# Pairing a minibinder with a DUF5615 strand

An exposed β-strand poses two chemical problems: its backbone needs hydrogen-bond partners, and the charged and greasy side chains around it need compatible neighbours. Here the strand belonged to a bacterial DUF5615 domain-containing protein, and its partner was a 63-residue minibinder. All structures and binding effects described were computed, and none was measured.

Target sequence: MAAFLVDVNLPYRFGLWAGPEYLHVKNLGETWTDSQIWQYAQAQGVTIISKDADFSERILLHEPPPRVIHIRFGNLKMRDFHQILSTLWPDICELSRQYKLVQVYQDRLEGID

Starting binder: MRRVIEIPVKVKGKDGGIISFLVVIRLDEDGEIEVRLMNYKSATESEREEARRLALEILKKIQ

In silico complex, binder last:
């Protein structure tokens, strides 16, 4: 069963979300609007991973599902992006189980519920 | 609304090596702040204080 929905603004070919627990919006509805992505995630009970602030703003006014992991950095080479996320990923997932919103910065994580 | 901030911090140890900490800051609805350090085994009190200081510098920047 998939647990995560990866938005189009994040890498498609990426080892971190290569497993069966990840769906990528590119495979489902490449031209989906943010509202369509949200509705799908809500209906499927999956956590959205995105760089887009829209989902972070929405979850503050809603209750899970969905949950949101908001990646707030992106001006990095792919190698550095992968390194930082891979290092943090276990902590990100643990916080996402506890908080409806996890915001991922280069130097910290924030959980909000 | 509850918030948690988790800040990974690296401190230069007394032997020149690097000590990694995770500083966990919880903020409750009443504005109460709880600070915990994780992964600081074999750390001196001075090293722990430095980790807190570094984390608070980051926290000030996000205020």
């Amino acid at each position: 069963m998939a647990a995560f929905l990866v938005d189009v603004n994040l890498p498609y070919r990426f080892g971190l979300w290569a497993g069966p627990e990840y769906l990528h919006v590119k495979n489902l509805g490449e031209t989906w609007t943010d509202s369509q992505i949200w509705q799908y995630a809500q209906a499927q009970g999956v956590t959205i991973i995105s760089k887009d602030a829209d989902f972070s703003e929405r979850i503050l006014l809603h209750e899970p599902p969905p949950r949101v992991i908001h990646i707030r950095f992106g001006n990095l080479k792919m190698r550095d992006f992968h390194q930082i996320l891979s290092t943090l990923w276990p902590d990100i997932c643990e916080l996402s189980r506890q908080y409806k919103l996890v915001q991922v910065y280069q130097d910290r994580l924030e959980g909000i519920d | 609304m509850r918030r948690v901030i988790e800040i990974p911090v690296k401190v230069k140890g007394k032997d020149g090596g690097i000590i990694s900490f995770l500083v966990v800051i919880r903020l409750d609805e009443d504005g109460e702040i709880e600070v915990r350090l994780m992964n600081y085994k074999s750390a001196t009190e001075s090293e722990r204080e430095e980790a807190r200081r570094l984390a608070l510098e980051i926290l000030k920047k996000i205020q």

The binder's N-terminal stretch lay alongside the target's C-terminal stretch, with binder R2, V4 and E6 making backbone hydrogen bonds to target D113, G111 and L109. Each mutant was built from, and compared with, the best design so far.

## R to P at position 2, E to D at 6, I to H at 7

Binder R2, in a loop, formed a salt bridge with target D113. On the first strand, E6 lay against target L95, while I7 grazed target D107 and R108. Predicted affinity fell sharply, and no reliable complex emerged. Proline lacks an amide hydrogen and may have disrupted pairing.

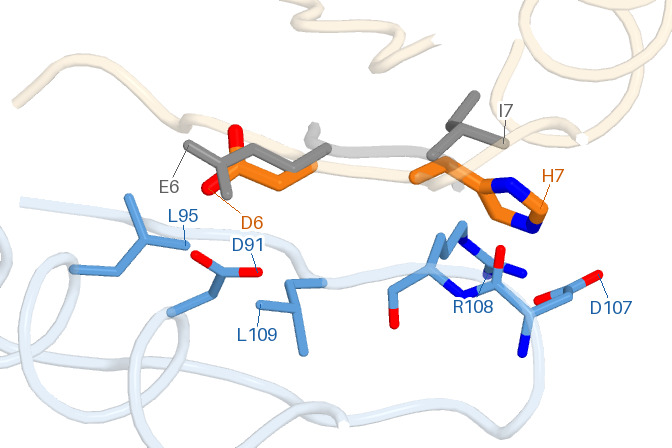
E to D at position 6 and I to H at 7, overlaid on the earlier pose, with old side chains gray, new ones orange, and target residues including L95, D107 and R108 blue. Throughout, dashed lines are the polar contacts of just the one model drawn; a bond that most other predictions lack is treated as absent in the text.

## R to N at position 3, V to I at 4

Binder R3 paired with target E110, and V4 nestled among target L95, Y99 and G111. This mutant was expected to be a much weaker binder. Its placement was uncertain; lost charge or crowding could have been responsible.

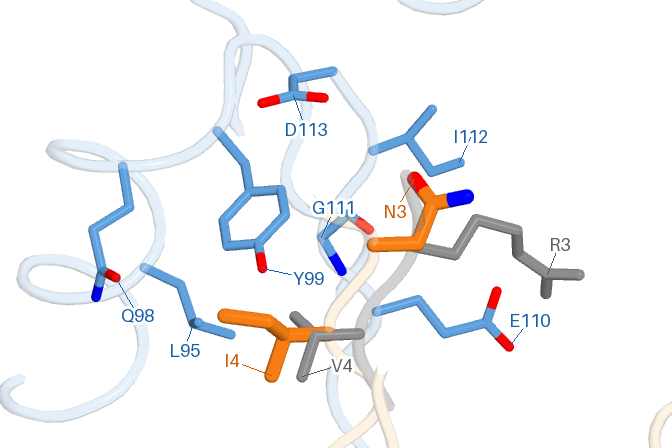
R to N at position 3 and V to I at 4, overlaid on the earlier pose near target L95, Y99 and E110.

## I to E at position 7, R to M at 26, I to V at 58

Binder I7 and the helix residue I58 skimmed target D107 and R108, while second-strand R26 brushed target Y99. The mutant came out far behind in the prediction. It had no dependable pose, which such light contacts did not explain.

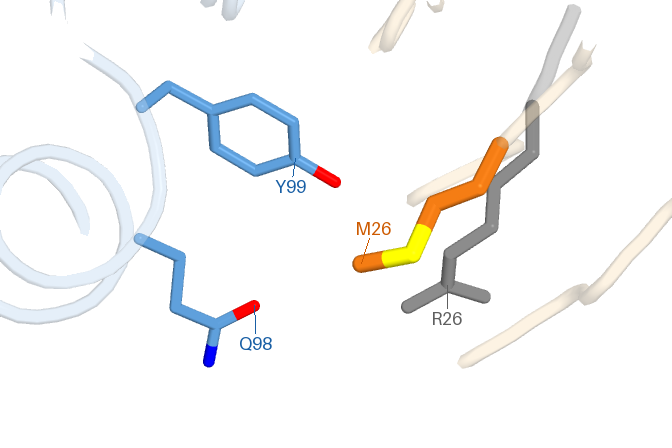
R to M at position 26, near target Q98 and Y99.

## E to I at position 6, L to F at 59

Binder E6 touched target L95 and bonded to L109's backbone; the binder's helical L59 had no lasting target contact. Predicted affinity rose, and both substitutions were kept. Contacts were unchanged. Isoleucine plausibly suited the neighbouring leucine better than a carboxylate had, though F59 may have helped the fold.

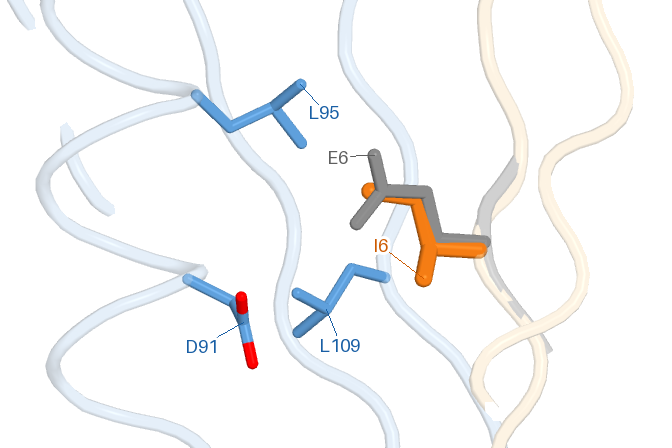
E to I at position 6, near target D91, L95 and L109.

## V to A at position 4, S to P at 42

Binder V4 rested against target L95, Y99 and G111, whereas loop residue S42 lay off the interface. Predicted affinity was far lower. A4 kept the backbone bond but packed against only Y99, suggesting an underfilled space. Proline's share could not be separated.

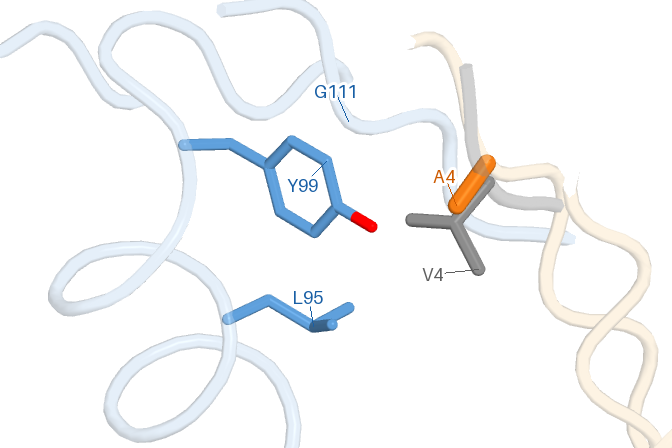
V to A at position 4, near target L95, Y99 and G111.

## L to I at position 27, I to V at 62

Binder L27, on the second strand, had no regular target partner; helical I62 leaned on target R108. The pair came out ahead in the prediction and was carried forward. V62 still met R108 and I27 gained nothing, so contacts left the improvement unexplained.

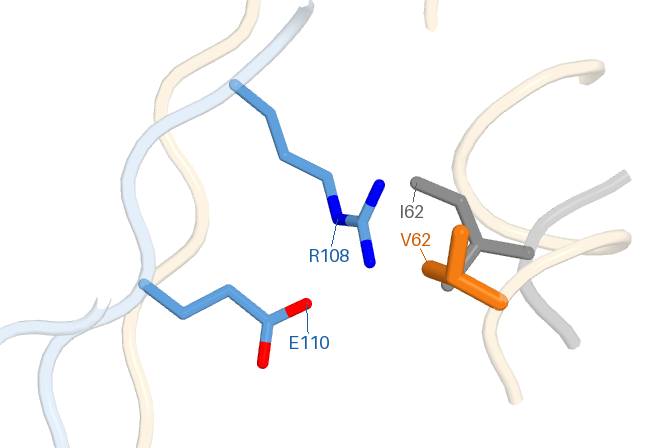
I to V at position 62, near target R108 and E110.

## R to Q at position 2, P to L at 8, I to M at 58

Binder R2 held target D113, while P8 and I58 grazed target D107 and R108, with P8 also brushing L88. Predicted affinity fell steeply. L8 gained a backbone bond to D107, but Q2 largely released D113, and binder M1 left target I112. The loosened N-terminus probably outweighed the gain.

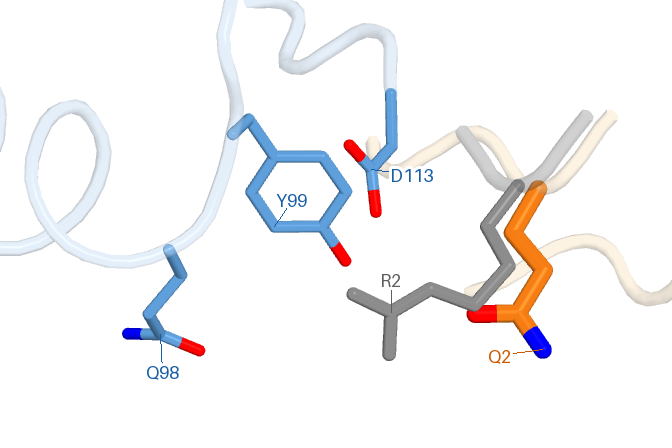
R to Q at position 2, near target Y99 and D113.

## S to N at position 20, E to T at 34

Neither binder residue, on the second and third strands respectively, consistently touched the target. Predicted affinity was essentially unchanged, and neither substitution was kept. Binder R2 gained contact with target Y99, but the new residues stayed off the interface, presumably explaining the tolerance.

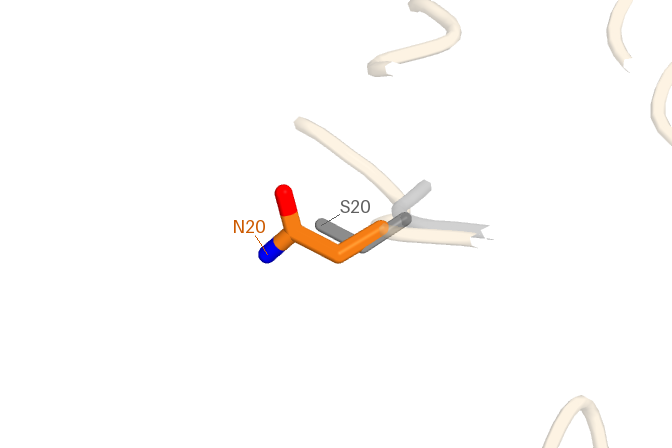
S to N at position 20, with no target residue close enough to draw.

## I to Q at position 5, R to N at 26

Binder I5 lay across target R108 and E110, and R26 by now hydrogen-bonded to target Y99. The mutant was expected to be a weaker binder. Q5 traded packing against R108 for a hydrogen bond, while N26 scarcely reached Y99. A later mutant tolerated losing the Y99 bond, making Q5 the likelier cause.

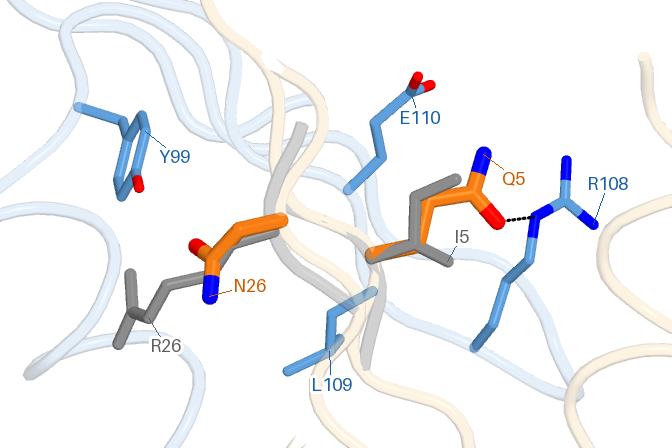
I to Q at position 5 and R to N at 26, near target Y99, R108 and E110.

## R to N at position 2, V to F at 4

Binder R2 and V4 secured the backbone pairing at target D113 and G111. Predicted affinity was much lower, with no trustworthy placement. Losing the salt bridge while introducing a bulky ring may have unseated the strand.

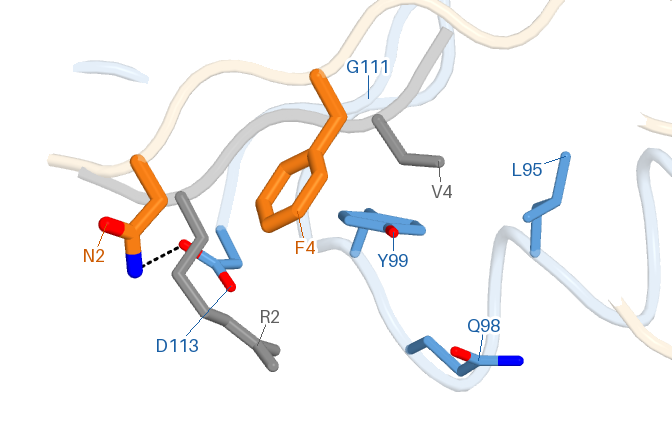
R to N at position 2 and V to F at 4, near target L95, Y99 and D113.

## R to N at position 2, V to Y at 4, I to Y at 5

Binder R2 engaged target D113, V4 met L95, Y99 and G111, and I5 covered R108 and E110. Predicted affinity fell. The D113 salt bridge disappeared, and positions 4 and 5 lost L95 and R108. However, Y4 hydrogen-bonded to D113, and binder R3 to target Q103, perhaps softening the loss relative to the phenylalanine mutant.

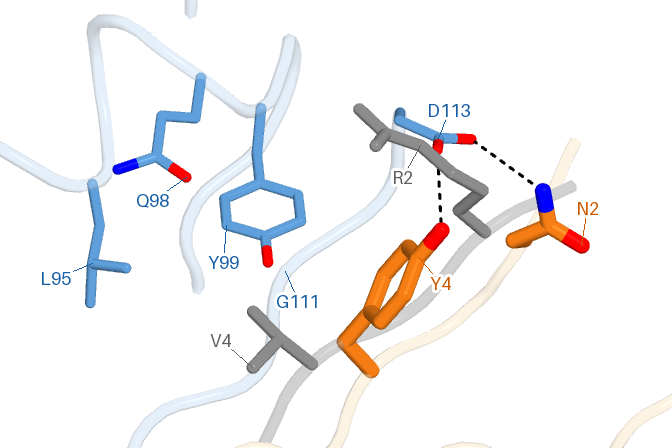
R to N at position 2 and V to Y at 4, near target L95, Y99 and D113.

## I to N at position 7, R to E at 26, V to Y at 62

Binder I7 skimmed target D107 and R108, R26 bonded to target Y99, and V62 touched R108. The prediction put this mutant far behind. E26 lost Y99, while Y62 kept R108 and hydrogen-bonded to D107. N7's contacts were unchanged, but its polarity may have disturbed the binder's own packing.

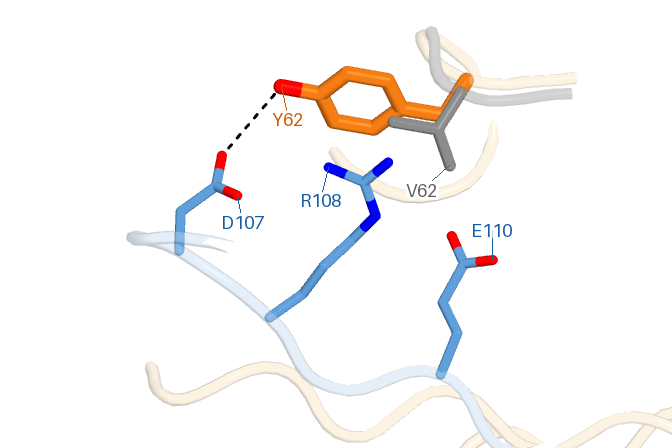
V to Y at position 62, near target D107 and R108.

## R to M at position 2, I to V at 5, I to K at 6

Binder R2 paired with target D113, I5 spanned target R108 and E110, and I6 met target L95. A much weaker binder was predicted. Backbone bonds and position 5's contacts survived, so the likelier costs were the missing salt bridge and a charge beside L95.

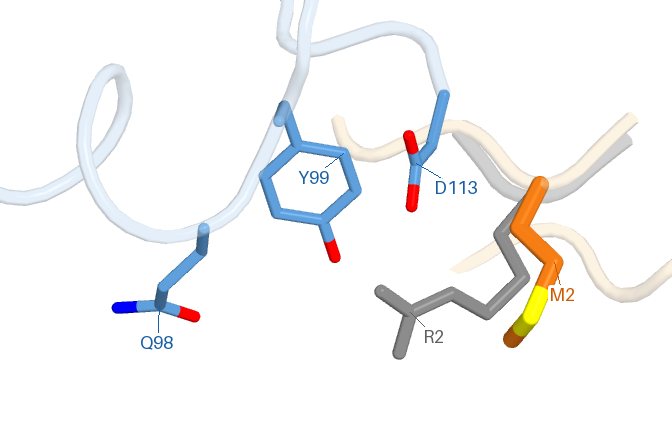
R to M at position 2, near target Y99 and D113.

## R to L at position 2, R to E at 3, I to M at 6

Binder R2 and R3 formed salt bridges with target D113 and E110; I6 adjoined target L95. Predicted affinity fell heavily. Although M6 added packing against target L109, both bridges vanished, and E3 bonded to target G111's backbone, close to the like-charged D113. This acidic stretch probably disfavored the charge reversal.

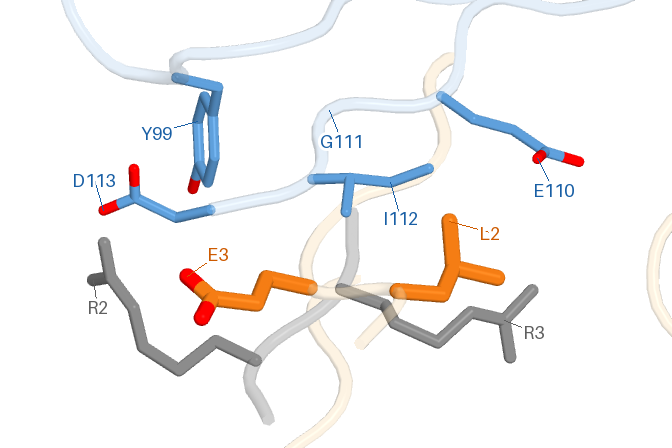
R to L at position 2 and R to E at 3, with the old binder overlaid on the new pose, near target E110, G111 and D113.

## R to M at position 3, I to V at 6, I to R at 58

Binder R3 bridged to target E110, I6 contacted target L95, and I58 brushed target D107 and R108. Predicted affinity was lower. M3 settled against target I112, V6 packed against both L95 and target L109, and R58 only grazed D107. The lost salt bridge was a plausible cause.

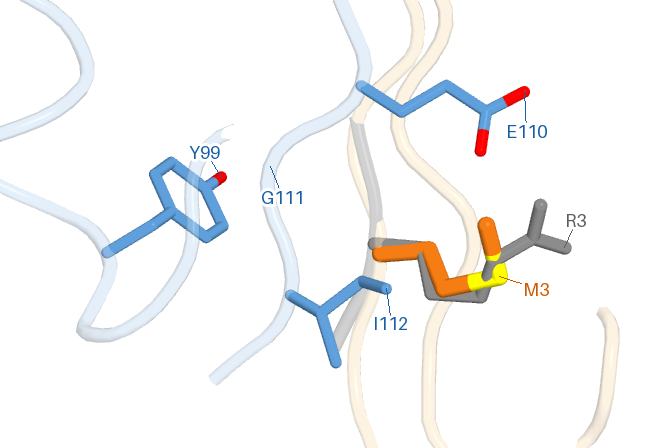
R to M at position 3, near target E110 and I112.

## R to D at position 26, I to E at 33, M to R at 38

Binder R26 hydrogen-bonded to target Y99; third-strand I33 and M38 had no persistent target contacts. Predicted affinity was higher, and this became the best design so far. R38 formed a salt bridge with D91 on the target's helix, while binder R2 took over the Y99 bond. Either interaction could have helped.

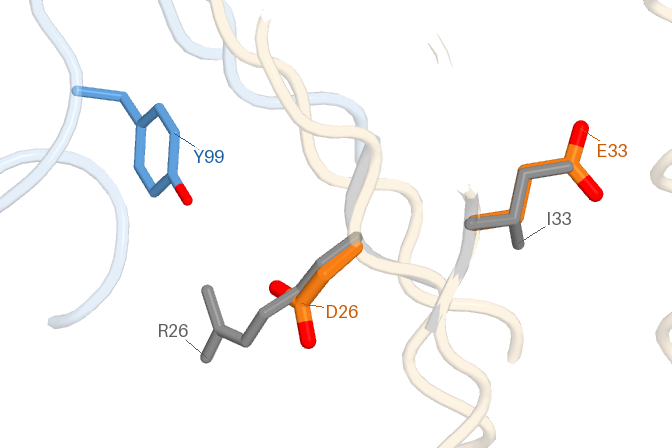
R to D at position 26 and I to E at 33, shown with target Y99.

## E to I at position 33, R to K at 38, V to I at 62

Binder E33 lay off the interface, R38 paired with target D91, and V62 met target R108. Predicted affinity held about level, and the mutant was not adopted. K38 bridged to target D91 and E94, and I62 retained R108, suggesting that similar side chains served equally well.

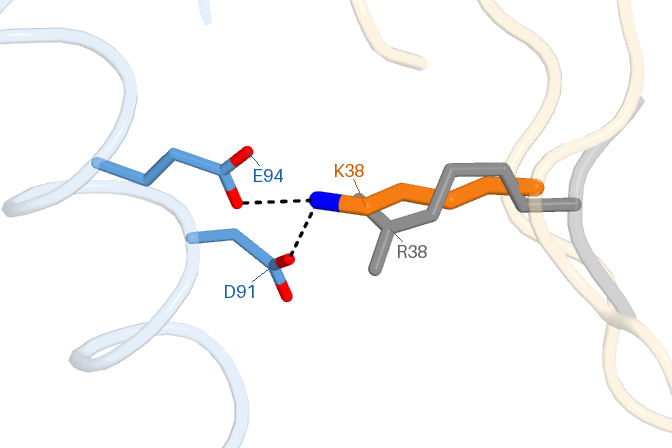
R to K at position 38, near target D91 and E94.

## I to K at position 7, R to A at 38, V to G at 62

Binder I7 lightly touched target D107 and R108, R38 held target D91, and V62 rested on R108. This mutant came out far behind in the prediction. K7 gained a salt bridge and hydrogen bond to D107, but A38 and G62 lost their partners. Those losses probably dominated, and glycine may have loosened the helix.

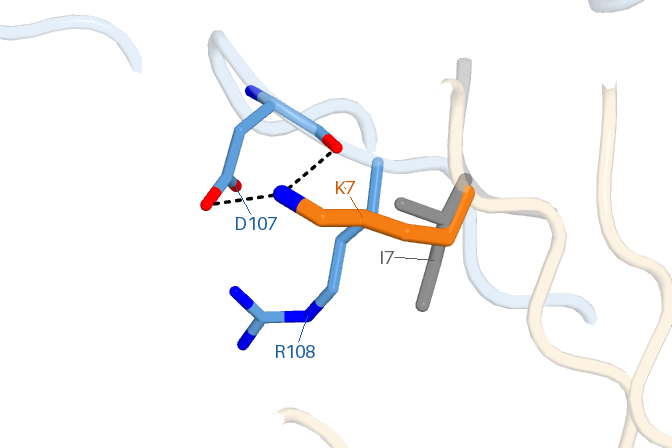
I to K at position 7, near target D107 and R108.

## The resulting design and what the predictions favored

The overall best design carried I6, D26, I27, E33, R38, F59 and V62. Its interface was confidently modelled, and its predicted affinity was far higher than at the start.

Final binder: MRRVIIIPVKVKGKDGGIISFLVVIDIDEDGEEEVRLRNYKSATESEREEARRLALEIFKKVQ

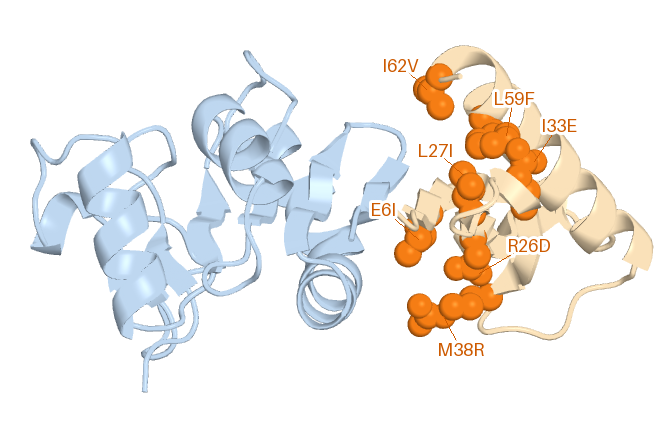
The final complex, with the target pale blue, the binder pale orange and the substituted side chains as orange spheres.

The predictions favored backbone pairing from binder positions 2, 4 and 6, supported by aliphatic side chains: valine at 4 against target L95 and Y99, isoleucine at 5 across target R108 and E110, isoleucine at 6 beside L95, and valine or isoleucine at 62 against R108. They also favored positive charge near the target's acids: arginine at 2 for D113, arginine or lysine at 38 for D91, and probably arginine at 3, although its E110 bridge was absent from the final model.

Because substitutions came in groups, these assignments remained inferences. Still, every mutant that replaced binder R2, R3, V4 or I5, or put a polar residue at 7, lost predicted affinity, even when it gained hydrogen bonds.